Engineer: The target is an anti-sigma factor antagonist from Sphingomonadaceae, and the site is a largely helical surface with adjoining loops. The binder is an antibody Fv, numbered sequentially along each chain.

The target sequence is: MDWTVEQRGSALVGRPVGRVDEGTWEAFGARLTEAVGTAAADGRKLIVDFSALDYMSSRGLRAITLARRAADDQGVTIVLAAPNDIMREILAISRYDKIFTVADNVEAAL

The starting design is: VH: QITLKESGPTLVKPTQTLTLTCTVSGFSLTDYAVHWIRQPPGKALEWLGVILRFGDKLYNAAFMSRLTITKDNSKNQVVLTMNNMDPVDTATYYCARFDLRILTIDYWGQGTLVTVSS VL: DIQMTQSPSSLSASVGDRVTITCKASQDILTLLAWYQQKPGKAPKLLIYDASKRFTGVPDRFSGSGYGTDFTFTISSLQPEDIATYFCQQQLGGTVTFGQGTKLEIK

Analyst: All structures and outcomes here come from comparing computed models of the complex, and none is measured.

Engineer: Which way does affinity move with heavy Leu52Tyr, in CDR-H2?

Analyst: Downward, in the prediction. The leucine rests against target Glu89, Ile90 and Ile93. The tyrosine variant cannot be placed reliably, so crowding by the larger ring is only an inference. The start remains the working design.

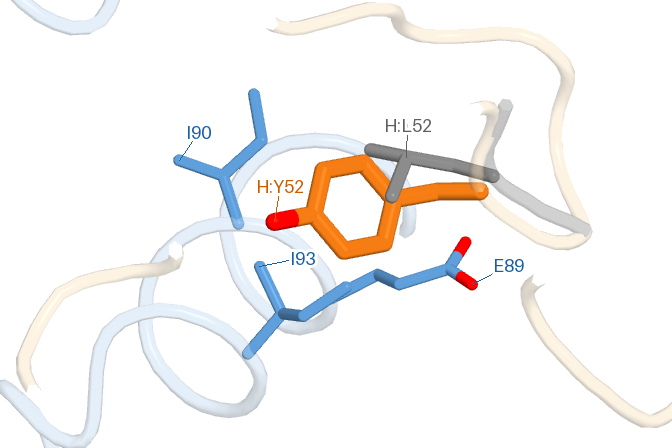
Heavy Leu52Tyr is overlaid on the earlier pose, with the old side chain gray, the new one orange, and target Glu89, Ile90 and Ile93 blue. In every panel, a dashed line is a polar contact in that particular model; only those that persist from model to model count as bonds in the text.

Engineer: How does a variant with light Gln91Val and Leu92Met, both in CDR-L3, bind?

Analyst: It is predicted to bind more weakly than the working design. Both original residues touch target Arg95, and the leucine also meets Tyr96 and Ile99. The variant's pose is uncertain, and this pair alone cannot apportion the blame.

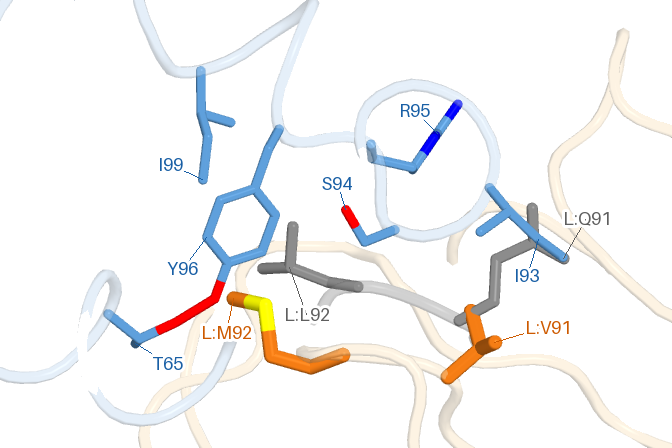
Light Gln91Val and Leu92Met are shown with target Ile93, Arg95, Tyr96 and Ile99.

Engineer: Is heavy Val50Tyr with Leu52Trp a gain, a loss or neutral?

Analyst: A predicted loss. These CDR-H2 residues originally share target Ile93. No dependable pose emerges, but two large aromatics may not fit where smaller aliphatic side chains sit.

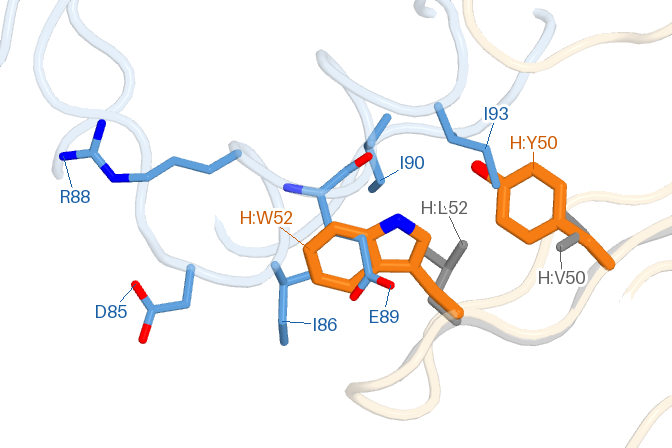
Heavy Val50Tyr and Leu52Trp are overlaid on the earlier pose near target Ile86, Glu89, Ile90 and Ile93.

Engineer: Where does light Gln91Met take the affinity?

Analyst: Downward, as modelled. Glutamine lies against target Arg95, while methionine's contacts are unclear. The two are similar in size, so the polar amide may matter.

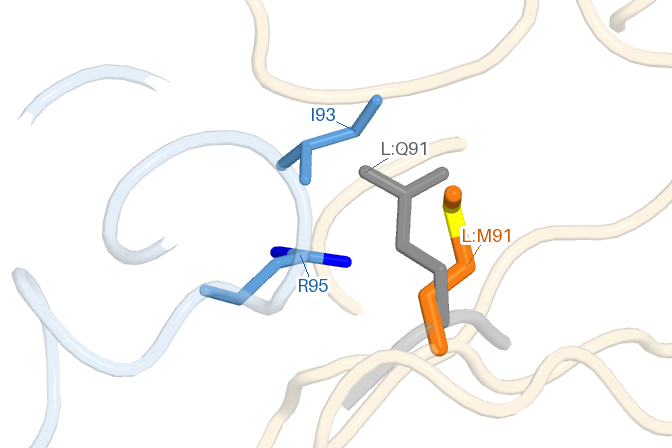
Light Gln91Met is shown with target Ile93 and Arg95.

Engineer: How does light Leu92Met compare on its own?

Analyst: Weaker binding is expected, with no trustworthy pose. Methionine is still hydrophobic, so leucine's branched shape may be what suits target Arg95, Tyr96 and Ile99.

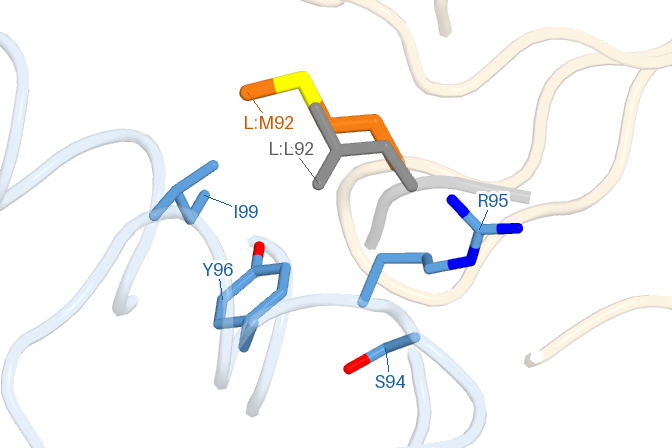
Light Leu92Met is shown with target Ser94, Arg95, Tyr96 and Ile99.

Engineer: How would you label light Gly94Ser, in CDR-L3?

Analyst: Neutral, by prediction. Glycine only grazes target Leu61 and Ser94, whereas serine settles against target Ser58 and Leu61. The added contact brings no evident benefit, and glycine stays.

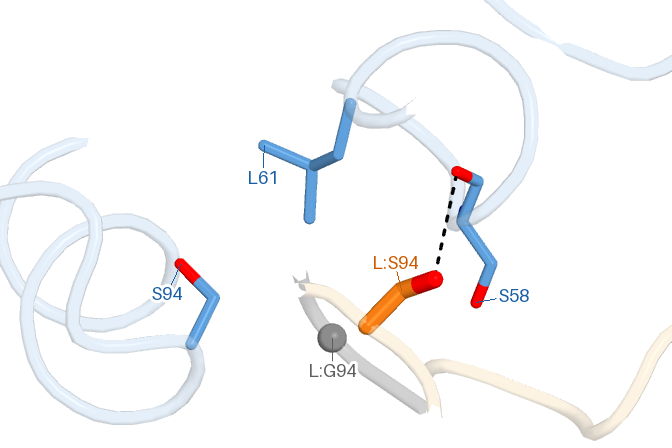
Light Gly94Ser is shown with target Ser58, Leu61 and Ser94.

Engineer: Which direction does affinity take with light Gln91Arg?

Analyst: Computed affinity falls. The new arrangement is uncertain, but replacing a neutral neighbour of target Arg95 with a positive one could cause repulsion.

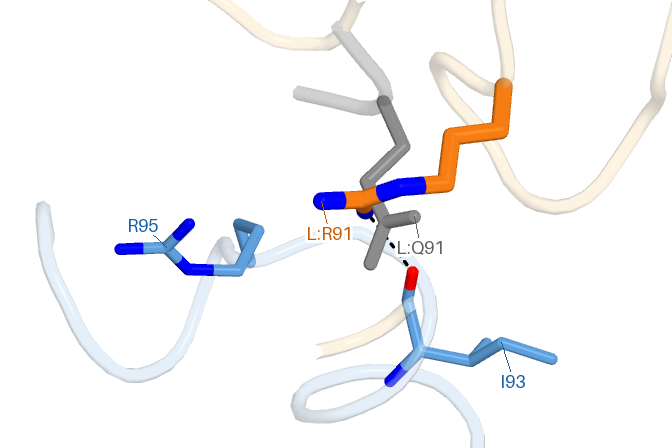
Light Gln91Arg is shown with target Ile93 and Arg95.

Engineer: How does the light Leu32Val variant, in CDR-L1, bind?

Analyst: Far more tightly, the prediction says, and it becomes the working design. Valine keeps the contact with target Arg95, while target Lys98 gains a hydrogen bond from light Thr31 and a salt bridge with light Asp50. The shorter side chain plausibly makes room for that lysine to reach them.

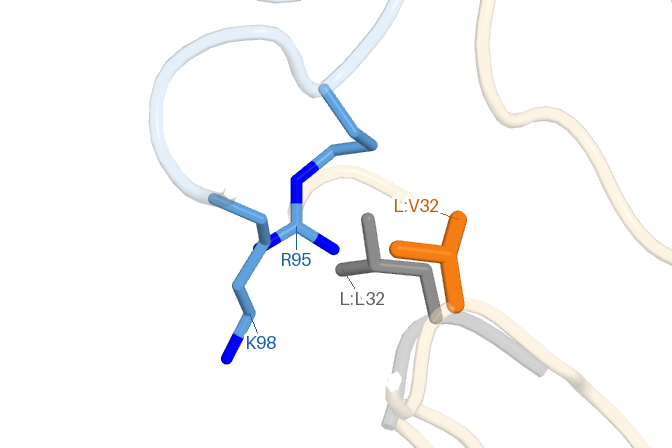
Light Leu32Val is shown with target Arg95 and Lys98.

Engineer: Gain, loss or neutral for heavy Arg53His, in CDR-H2?

Analyst: A modelled loss, so arginine stays. Both residues lie against target Glu89 and make a backbone hydrogen bond to it, but histidine trades the salt bridge for a hydrogen bond. Being mostly uncharged, it probably complements the glutamate less well.

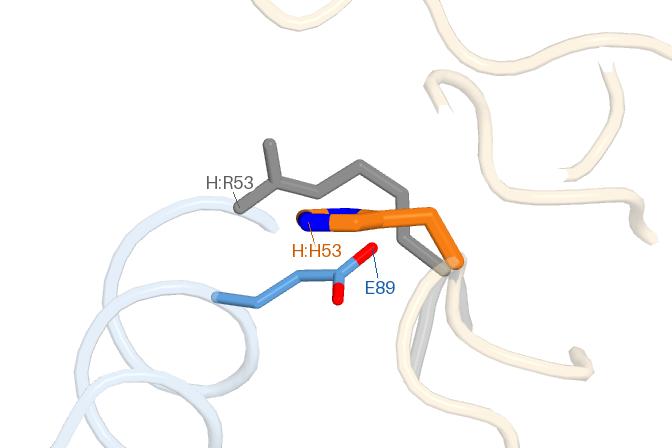
Heavy Arg53His is shown with target Glu89.

Engineer: Which way does affinity go with heavy Phe54Lys in CDR-H2 plus light Leu30Asn in CDR-L1?

Analyst: Upward, as predicted, and both changes carry forward. Phenylalanine touches target Asp85 and Ile86, and lysine keeps the Ile86 contact. Asparagine, like the leucine in the working design, meets target Lys98, although that lysine loses its salt bridge with light Asp50. A positive charge near target Asp85 may help, but neither change can be credited alone.

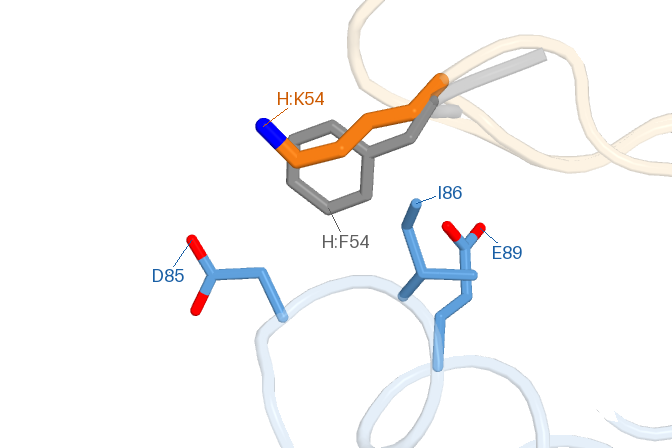
Heavy Phe54Lys is shown with target Asp85, Ile86 and Glu89.

Engineer: Describe binding with light Leu92Glu.

Analyst: It is expected to be far weaker, so leucine remains. Glutamate keeps the contact with target Ile99, which light Asn30 now also touches, and forms a salt bridge with target Arg68, but loses leucine's contact with Arg95. The bridge apparently cannot repay the cost of putting a charge in a hydrophobic spot.

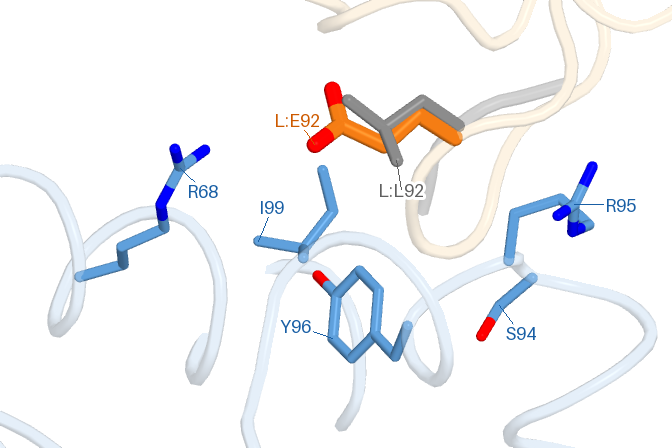
Light Leu92Glu is shown with target Arg68, Arg95, Tyr96 and Ile99.

Engineer: What label fits heavy Phe98Arg, in CDR-H3, with light Gln91Asp?

Analyst: A computed loss, and neither is kept. Arginine still touches target Ile93, as phenylalanine does. Aspartate only brushes target Ile93, Ser94 and Arg95, giving up glutamine's closer fit against Arg95. Light Asp50 regains its bridge to target Lys98, while heavy Asp56 leaves target Tyr55. Burying either new charge could be costly.

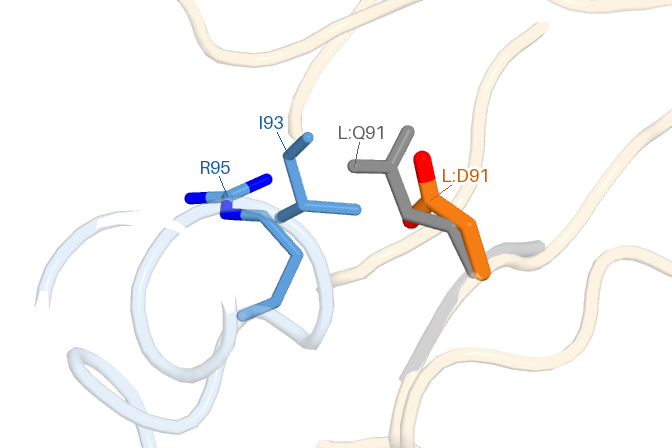
Light Gln91Asp is shown with target Ile93 and Arg95.

Engineer: Where does affinity move with light Val32Trp?

Analyst: Sharply downward in the model, so valine stays. Tryptophan keeps valine's contacts with target Arg95 and Lys98 and adds Ile99. Heavy Leu103 gains a backbone hydrogen bond to target Arg95, and light Leu92 reaches target Tyr96. However, light Asn30 and Thr31 lose hold of target Lys98, and light Gln91 leaves target Arg95. The bulky ring seems to disrupt its neighbours' contacts.

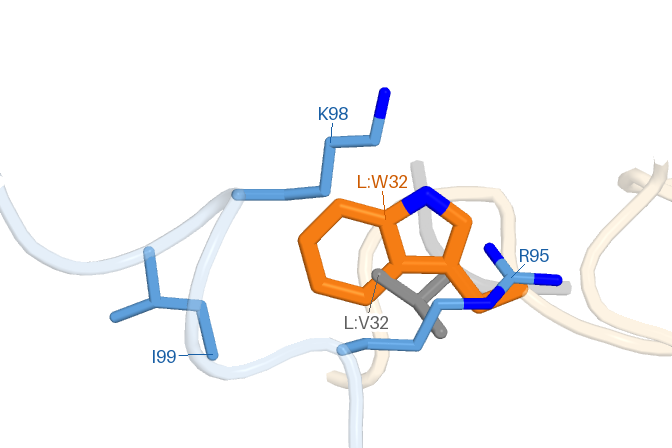
Light Val32Trp is shown with target Arg95, Lys98 and Ile99.

Engineer: How does heavy Lys57Val, in CDR-H2, compare with the working design?

Analyst: It is predicted to bind more tightly, and the change is kept. The backbone hydrogen bond to target Tyr55 persists, and heavy Asp56 loses contact with target Ile86. These contacts do not explain the improvement.

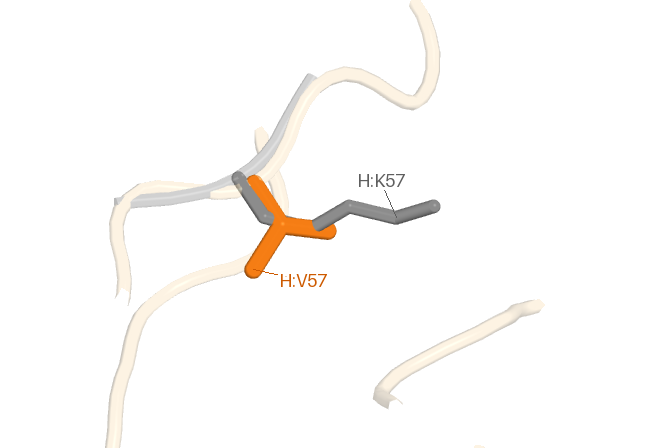
Heavy Lys57Val is shown with no target residue near enough to draw.

Engineer: Is heavy Arg53Glu with light Gly94Thr a gain, a loss or neutral?

Analyst: A large predicted loss, so both are dropped. Glutamate retains the packing and backbone hydrogen bond with target Glu89, but the salt bridge gives way to neighbouring negative charges. Threonine presses on target Leu61 and Arg62, where glycine only skims Ser58, Leu61 and Ser94. Repulsion is a likely cause, though threonine may contribute.

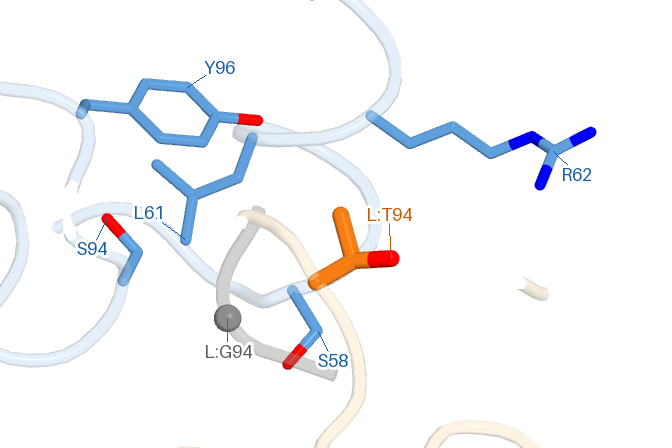
Light Gly94Thr is shown with target Ser58, Leu61, Arg62 and Ser94.

Engineer: Which design is best overall?

Analyst: The one carrying heavy Phe54Lys and Lys57Val with light Leu30Asn and Leu32Val. It is predicted to bind far better than the start, and in its confidently modelled interface heavy Lys54 forms a salt bridge with target Asp85.

Its sequence is: VH: QITLKESGPTLVKPTQTLTLTCTVSGFSLTDYAVHWIRQPPGKALEWLGVILRKGDVLYNAAFMSRLTITKDNSKNQVVLTMNNMDPVDTATYYCARFDLRILTIDYWGQGTLVTVSS VL: DIQMTQSPSSLSASVGDRVTITCKASQDINTVLAWYQQKPGKAPKLLIYDASKRFTGVPDRFSGSGYGTDFTFTISSLQPEDIATYFCQQQLGGTVTFGQGTKLEIK

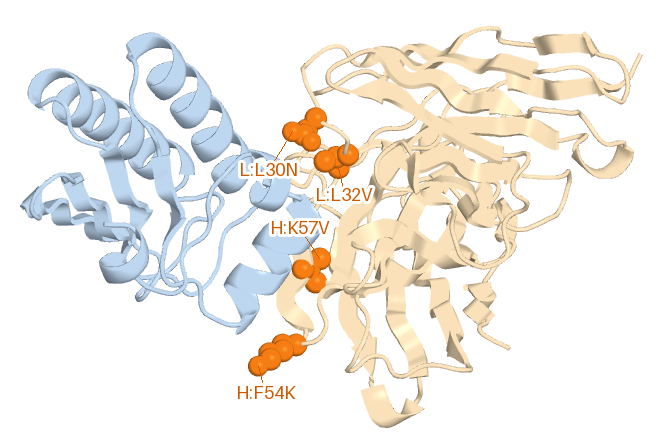
The final complex shows the target in pale blue and the binder in pale orange, with side chains that differ from the start as orange spheres.

Engineer: What does this target want from a binder?

Analyst: The predictions favor hydrophobic cover for target Ile93 from heavy Val50, Leu52 and Phe98, and a positive heavy Arg53 facing target Glu89. Around target Arg95, they favor the neutral amide of light Gln91 and the branched light Leu92, with light Asp50 supplying a salt bridge. A compact valine at light 32 appears to leave target Lys98 room to meet light Thr31. Valine is also preferred to lysine at heavy 57, while heavy Lys54 and light Asn30 are supported only as a pair.

They argue against large aromatics at heavy 52 or light 32, removing the positive charge at heavy 53, methionine or a charge at light 91, and methionine or glutamate at light 92.